Client: This site on Mmwyl1_0539, a UPF0301 protein from Marinomonas sp., mixes greasy side chains with charged loops and exposed backbone. How can a nanobody cover the first without stranding the polar groups?

The target sequence: MNAFFDSFKNHFLISMPHLDDPHFEHTVIYLCEHTKAGAMGIIINRPSNVDFTELADHLGIQIHSPRLSSEPIYTGGPVEAERGFILHTTDKVWSNTLRVTDEVSLSASLEALEDIAQGNGPDAFRITLGCAGWDAGQLEAEIANNDWLVCEADLDVLFHTPSDMQFTAATRVLGIDMTRLSPDIGHG

The starting nanobody: EVQLVESGGGVVQPGGSLRLSCAASGFTFKSYSMSWVRQAPGKGPEWVSWIFSNGAAMFYADSVKGRFTISRDNSKNTLYLQMNSLRPEDTALYYCATDKGLTGKYWSSSQGTLVTVSS

Co-folded model of the target and the binder:
């Protein structure tokens, strides 16, 4: 571990009301990596207009699990917006699965999508398009400017909380009701 | 006209080091994440490492974590893999890829560069 660098890997970033970037307004971001070189994360609470059936049709994947036909695809952020990622539990591994933590993996393969389509997917997953990125020092500066609240990621919030409730659920870890915060109170 | 050209492979003894390079052309390199993938004889492809488009985030397969370092120089359109403490099980054809993941229309792979780790 970096004894002189405080990494927020495997934390949620929760947008503060003053954050005026439409890509990130009212978002919860799962931070996949954070080092001196920068950071990468995935917005978890923003469903897209694309569902699994539409993605599978585009990729030529047949769905043999009817429960998945309306599974939403999420908008993970503005960077690499056409690139798909699967955040998932570590009970499944594919050739291009990267372990983020003991409990969370990141995959980006057709093999993983095919297994999900067949009903052989991981216990829990989120399929996203795009991600968020921060250059060296950028995330640290934004946190210092109170653009984000930071808390350790919670698996139930990540995988088992409806997307319209994830913002509220993440803030409960901190004991904060974000709906009561004013731009003029408690945040610069 | 996307081209990815790997170099730097060779024969090394266990415990040795190699540095692989991947020269990229025909696309806006700095806008895409890049991967190293390897294929051992008689096995399917295995993701080795991945680096975010800006170089800020990197992931490694558990089998190489702590021994391999991925990096990129966006001003030279070049991807690198520094491989230290090499083991016989690292023997494989290594290739770089720019990959749009689950929604990508293409996965570019080239002929690769062969790494052989043997005593």
């Amino acid at each position: 571990m970096n004894a002189f660098f405080d990494s927020f890997k495997n934390h949620f970033l929760i947008s503060m009301p003053h954050l005026d970037d439409p890509h990130f307004e009212h978002t919860v971001i799962y931070l996949c990596e954070h080092t001196k070189a920068g950071a990468m994360g995935i917005i978890i609470n923003r469903p897209s207009n694309v569902d699994f059936t539409e993605l599978a049709d585009h990729l030529g994947i047949q769905i043999h699990s009817p429960r998945l036909s309306s599974e939403p695809i999420y908008t993970g952020g503005p960077v690499e917006a056409e690139r798909g990622f699967i955040l998932h539990t570590t009970d499944k591994v594919w050739s291009n699965t990267l372990r983020v933590t003991d409990e969370v993996s990141l995959s980006a393969s057709l093999e993983a999508l095919e297994d999900i389509a067949q009903g052989n997917g991981p216990d829990a997953f989120r399929i996203t398009l795009g991600c968020a990125g921060w250059d060296a020092g950028q995330l640290e500066a934004e946190i210092a400017n109170n653009d984000w609240l930071v808390c350790e990621a919670d698996l139930d919030v990540l995988f088992h909380t409806p997307s319209d409730m994830q913002f509220t659920a993440a803030t409960r870890v901190l004991g904060i009701d974000m709906t009561r915060l004013s731009p003029d109170i408690g945040h610069g | 006209e996307v081209q990815l050209v790997e170099s730097g492979g060779g024969v090394v003894q266990p415990g040795g080091s190699l540095r692989l390079s991947c020269a990229a052309s025909g696309f806006t390199f700095k806008s895409y994440s890049m991967s190293w993938v390897r294929q051992a004889p008689g096995k399917g492809p295995e993701w080795v490492s991945w680096i975010f488009s800006n170089g800020a985030a990197m992931f490694y397969a558990d089998s190489v974590k702590g021994r391999f370092t991925i990096s990129r120089d966006n001003s030279k359109n070049t991807l690198y893999l520094q491989m230290n403490s090499l083991r016989p099980e690292d023997t494989a054809l290594y290739y770089c890829a720019t990959d749009k993941g689950l929604t990508g229309k293409y996965w570019s792979s080239s002929q690769g560069t062969l790494v052989t780790v043997s005593s």

Consultant: We can compare variants. Their structures and binding changes come from computer predictions, with no laboratory measurement. Numbering runs sequentially along each chain, not by an antibody scheme.

Client: Trial 1 makes S33G and T103W in the nanobody. Ser33 hydrogen-bonds to target Glu80 and Arg83, while Thr103 grazes Leu59 and Glu82.

Consultant: The modelled interaction gets stronger, and this becomes the working design. Gly33 keeps only a backbone bond to Glu80. Trp103 lies against target Leu55, Leu59, Gly84, Ile86, Ala108 and Leu113, and its backbone bonds to Arg83. Covering that greasy patch plausibly helps, though the two replacements are not separated.

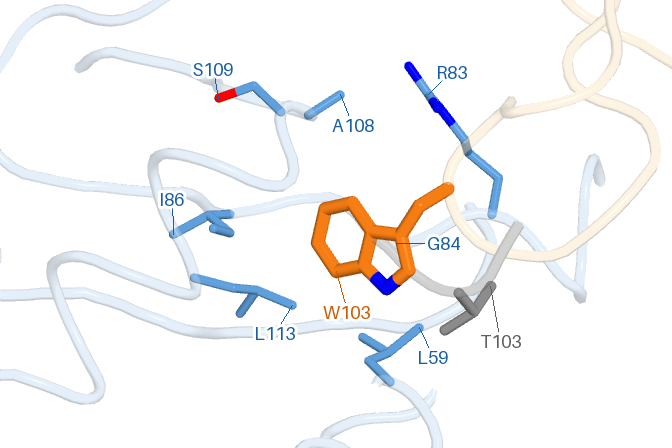
T103W, with the old side chain gray, the new one orange, and target residues including Leu59, Ile86 and Leu113 blue. Throughout, dashed lines are the polar contacts of just the one model drawn; the text follows the consensus of the predictions, so the two can differ.

Client: Trial 2 is L102W, at a leucine resting on target His58 and Leu59.

Consultant: Predicted binding stays about level, so Leu102 remains. The new ring reaches target Gly84, Phe85, Ile86 and Ile127, among others, but the binder's Trp103 loses Gly84 and Ile86. The two tryptophans seem to compete for one surface.

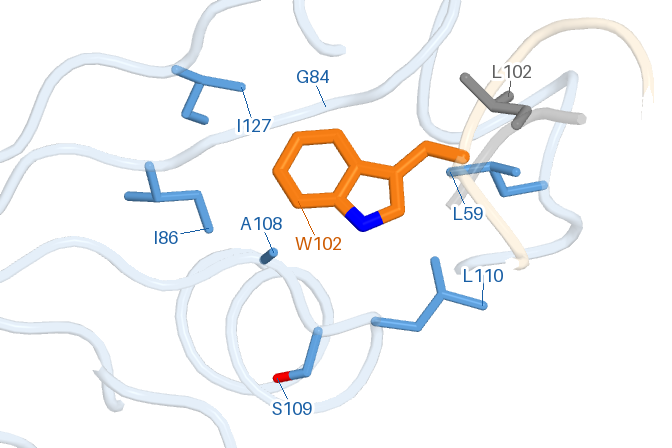
L102W beside target Leu59, Gly84, Ile86 and Ile127.

Client: What about trial 3, W103D, which replaces the ring on that greasy patch?

Consultant: It weakens the modelled interaction and is dropped. No reliable pose emerges, but placing a carboxylate among leucines would probably be costly.

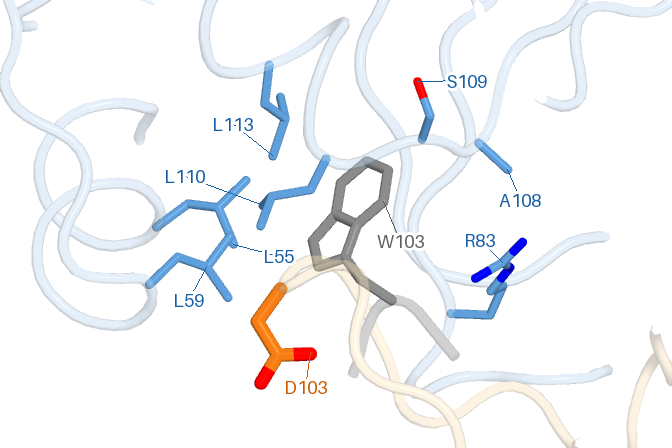
W103D laid onto the earlier pose, near target Leu55, Leu59 and Leu113.

Client: Trial 4 pairs G33N with F52Y. Gly33 has its backbone bond to target Glu80, and Phe52 touches Met40, Val79, Glu80, Cys131 and Gly133.

Consultant: The modelled interaction gets much weaker, and neither is kept. Both add polar bulk where room may be short, but without a trustworthy pose the cause stays open.

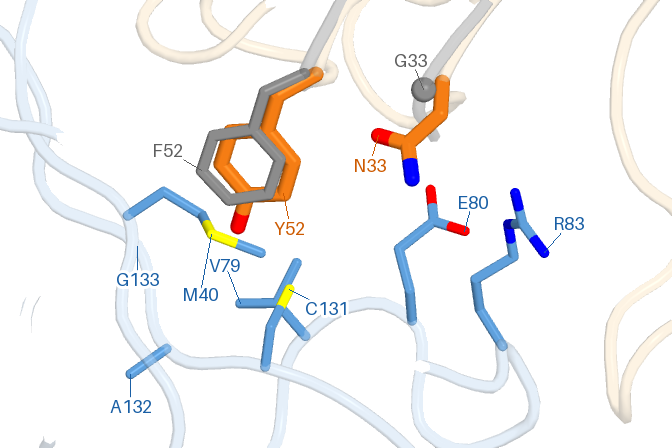
F52Y and G33N with target Met40, Glu80, Arg83 and Cys131.

Client: In trial 5, S53Y replaces a serine that only brushes target Val79 and Glu80.

Consultant: Predicted binding strengthens, so Tyr53 joins the working design. It rests on target Val79 and Gly133, probably covering surface that serine is too short to reach. The binder's Ala56 also picks up target Ala37.

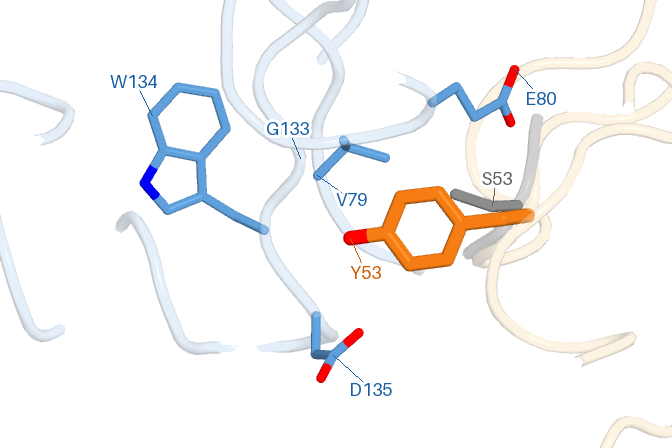
S53Y near target Val79, Glu80 and Gly133.

Client: Trial 6 combines G33H, at the glycine bonded to target Glu80, with F59Y, at a ring touching target Leu98.

Consultant: A much weaker modelled interaction results, and both are discarded. The binder's placement is uncertain, so contacts offer no explanation.

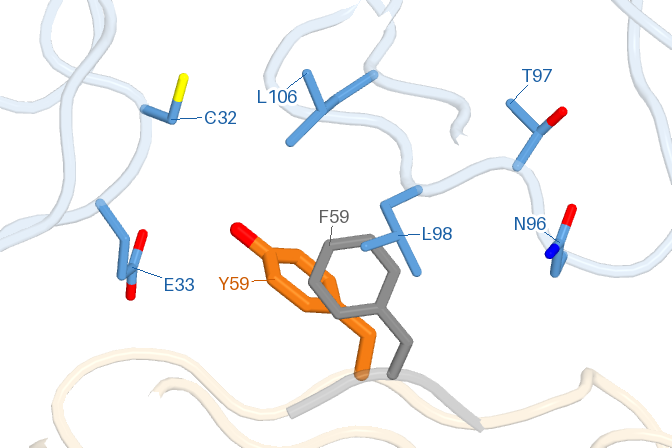
F59Y with target Asn96, Thr97 and Leu98.

Client: Trial 7 is N54I. Asn54 hydrogen-bonds to the target backbone at Ala39 and Trp134.

Consultant: The computed interaction weakens sharply, so Asn54 stays. There is no dependable pose, but isoleucine's side chain cannot make those bonds, which is the likely cost.

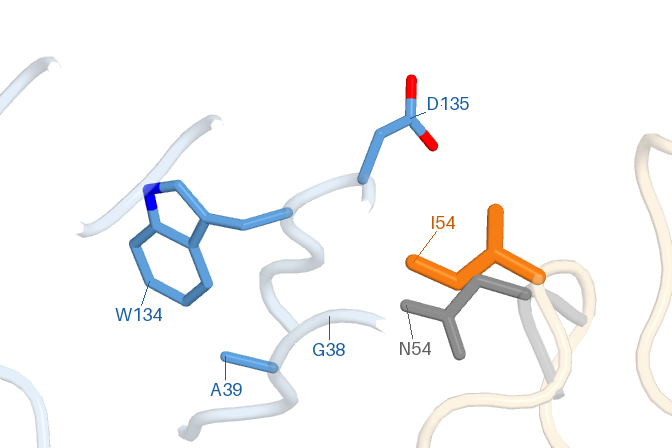
N54I beside target Gly38, Ala39, Trp134 and Asp135.

Client: Trial 8 brings Y53R and K105N. Tyr53 lies on target Val79 and Gly133, and Lys105 on target Leu59.

Consultant: The modelled interaction gets weaker, and the working design stands. Arg53 keeps Val79 but loses Gly133, while Asn105 leaves Leu59 and merely skims Arg83. Either loss of packing could be responsible.

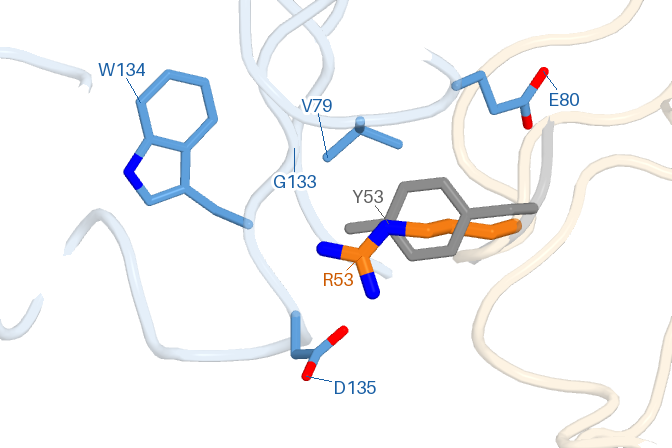
Y53R near target Val79, Glu80 and Gly133.

Client: Trial 9 combines G33R and F59Y, again at the residues that meet target Glu80 and Leu98.

Consultant: Predicted binding hardly changes, and neither is adopted. Arg33 loses the Glu80 bond and sits near the like-charged target Arg83. Tyr59 touches target Asn96 and Thr97 and bonds to the Ser95 backbone, while the binder's Trp50 bonds to the Asn96 backbone. Gains may offset losses. Only position 33 differs from trial 6, which implicates histidine there, and size alone cannot be why.

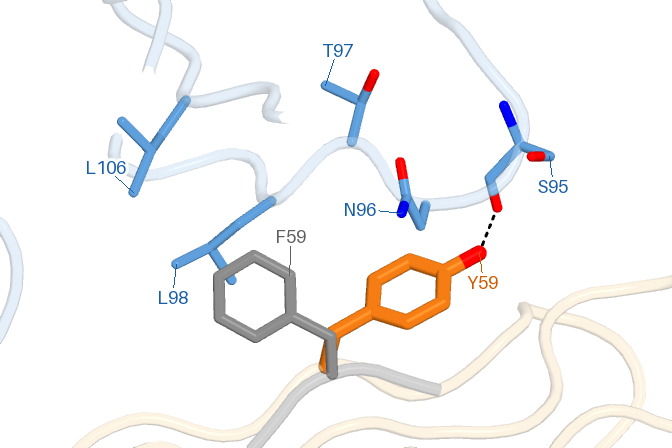
F59Y with target Ser95, Asn96, Thr97 and Leu98.

Client: Trial 10 makes S31W and F52Y. Ser31 scarcely meets target Glu80, and Phe52 sits on Met40, Cys131 and Gly133.

Consultant: The modelled interaction is far weaker, with no credible pose, so both are dropped. F52Y has now appeared in two large declines. Its hydroxyl may fit poorly, though each time another replacement could be at fault.

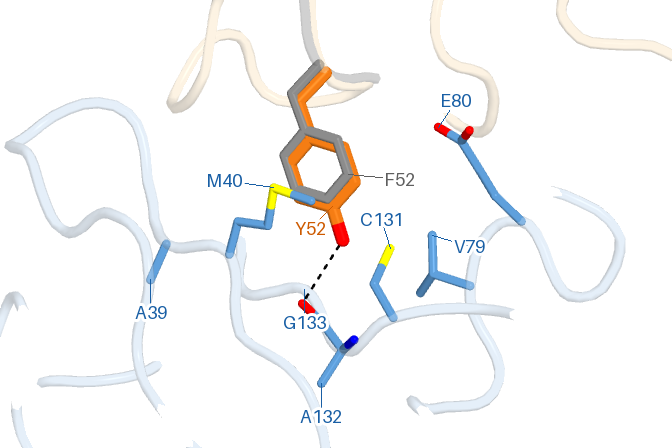
F52Y among target Met40, Val79, Cys131 and Gly133.

Client: Trial 11 is W103A. In the working design, Trp103 spans the target's greasy patch, including Leu110, Ile127 and Leu129, and hydrogen-bonds to Glu82, Arg83 and Ser109.

Consultant: Surprisingly, the computed interaction holds about steady, although Trp103 is retained. Ala103 just grazes Leu110. Among other shifts, the binder's Tyr53 bonds to the backbone of target Trp134, and its Trp50 trades Met40 for Arg83. These may compensate, but the contacts do not fully explain the result.

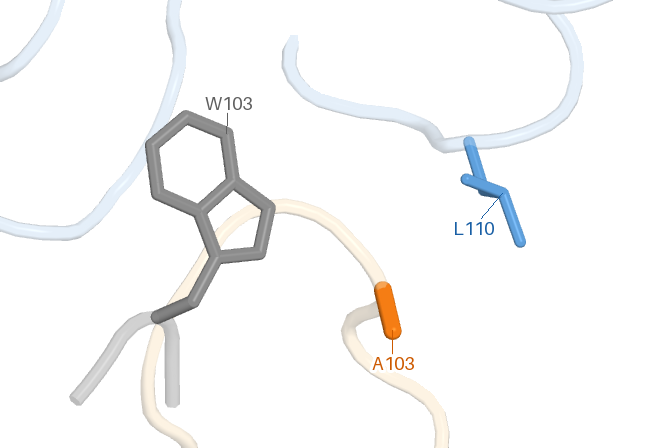
W103A near target Leu110, with the old binder laid onto the new pose.

Client: And trial 12, A56W? Ala56 sits against target Ala37 and Gly38.

Consultant: Predicted binding becomes much weaker, and alanine stays. The pose is unresolved, but a methyl group so close to the target probably leaves no room for an indole.

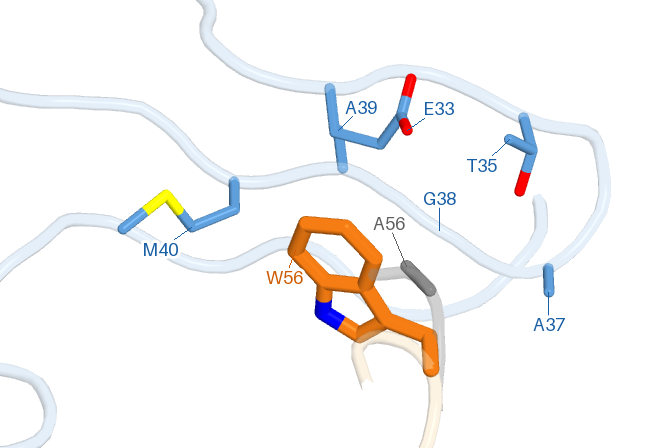
A56W beside target Ala37, Gly38 and Ala39.

Client: Trial 13 joins F52H with D99E. Phe52 covers target Met40, Cys131 and Gly133. Asp99 forms a salt bridge with target Arg83, close to the like-charged Glu80.

Consultant: This pair greatly weakens the modelled interaction and is left behind. Glu99 keeps the salt bridge, whereas His52 makes only glancing contacts. That suggests lost hydrophobic packing at 52, without isolating it.

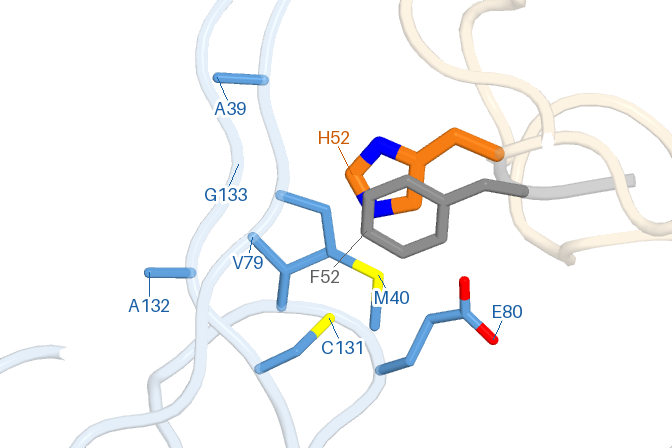
F52H with target Met40, Val79, Cys131 and Gly133.

Client: Trial 14 is F59P, replacing the ring on target Leu98.

Consultant: The modelled interaction gets stronger, and Pro59 is carried forward. It touches target Asn96 as well as Leu98, while the binder's Ala56 shifts from target Ala37 to Ala39. A compact, rigid residue may seat better here, though these small changes explain little.

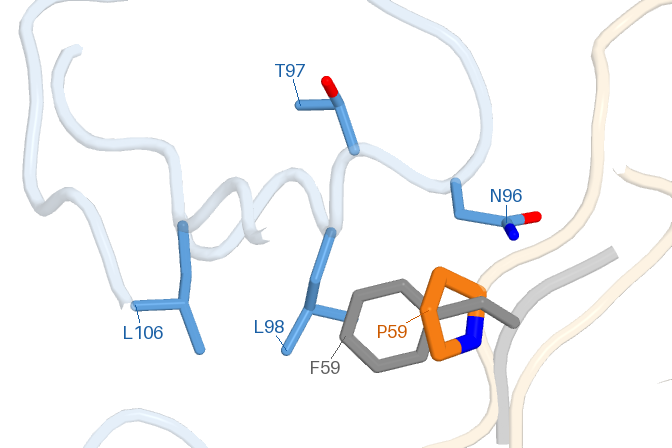
F59P near target Asn96, Thr97 and Leu98.

Client: Trial 15 makes D99Y and L102Y. Asp99 still pairs with target Arg83 beside Glu80, and Leu102 contacts target Leu55, His58 and Leu59.

Consultant: Together they strengthen predicted binding, and both enter the working design. Tyr99 lies against Arg83, giving up the salt bridge but also the like-charge encounter with Glu80. Tyr102 keeps leucine's partners and adds target Glu82 and Leu129, although Trp103 loses its bond to target Ser109. Less repulsion, wider coverage or both could account for the gain.

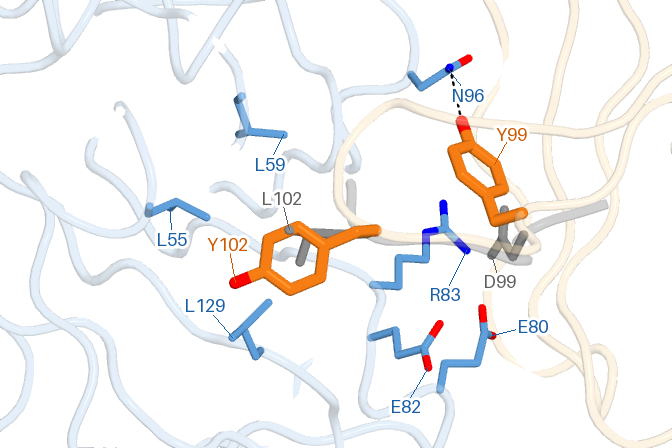
L102Y and D99Y with target Leu55, Glu80, Arg83 and Leu129.

Client: Trial 16 is W103S. Trp103 now touches target Leu55, Leu59, Gly84, Ile86, Leu113, Ile127 and Leu129, and shares a backbone hydrogen bond with Glu82.

Consultant: The modelled interaction weakens greatly, so tryptophan stays. No convincing pose forms. Given the aspartate and alanine results, this patch may object to polarity more than to lost bulk, although each replacement is made in a different working design.

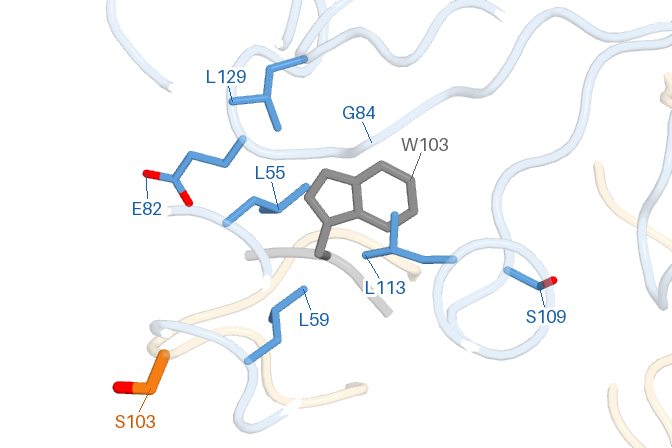
W103S laid onto the earlier pose, near target Leu55, Leu59, Leu113 and Leu129.

Client: Which design ranks highest overall?

Consultant: The one from trial 15, carrying S33G, S53Y, F59P, D99Y, L102Y and T103W. Its modelled interaction is far stronger than the starting nanobody's, and the interface is predicted with moderate confidence.

Its sequence: EVQLVESGGGVVQPGGSLRLSCAASGFTFKSYGMSWVRQAPGKGPEWVSWIFYNGAAMPYADSVKGRFTISRDNSKNTLYLQMNSLRPEDTALYYCATYKGYWGKYWSSSQGTLVTVSS

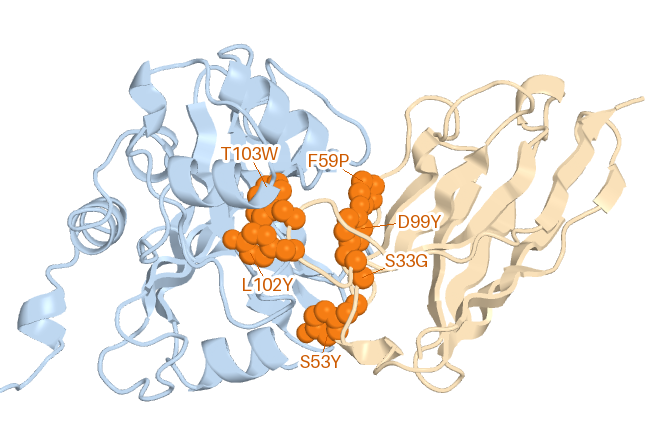
The whole final complex, with the target pale blue, the binder pale orange, and side chains that differ from the start as orange spheres.

Client: So what does this target want from a binder?

Consultant: The predictions favor hydrophobic cover over target Leu55, Leu59, Ile86 and Leu129, supplied here by the binder's Tyr102 and Trp103, although alanine at 103 is tolerated in one setting. They favor Phe52 and Tyr53 on the surface around target Val79 and Gly133, with Asn54 bonding to the target backbone and a small residue at binder position 56. Compact Pro59 suits target Leu98. Gly33 bonding to target Glu80 and Tyr99 against target Arg83 complete the picture, though each comes with a partner replacement.

In the binder, the predictions argue against aspartate or serine at 103, bulk at 56, losing the hydrogen bonds at 54 and, less certainly, histidine at 33 or a more polar ring at 52.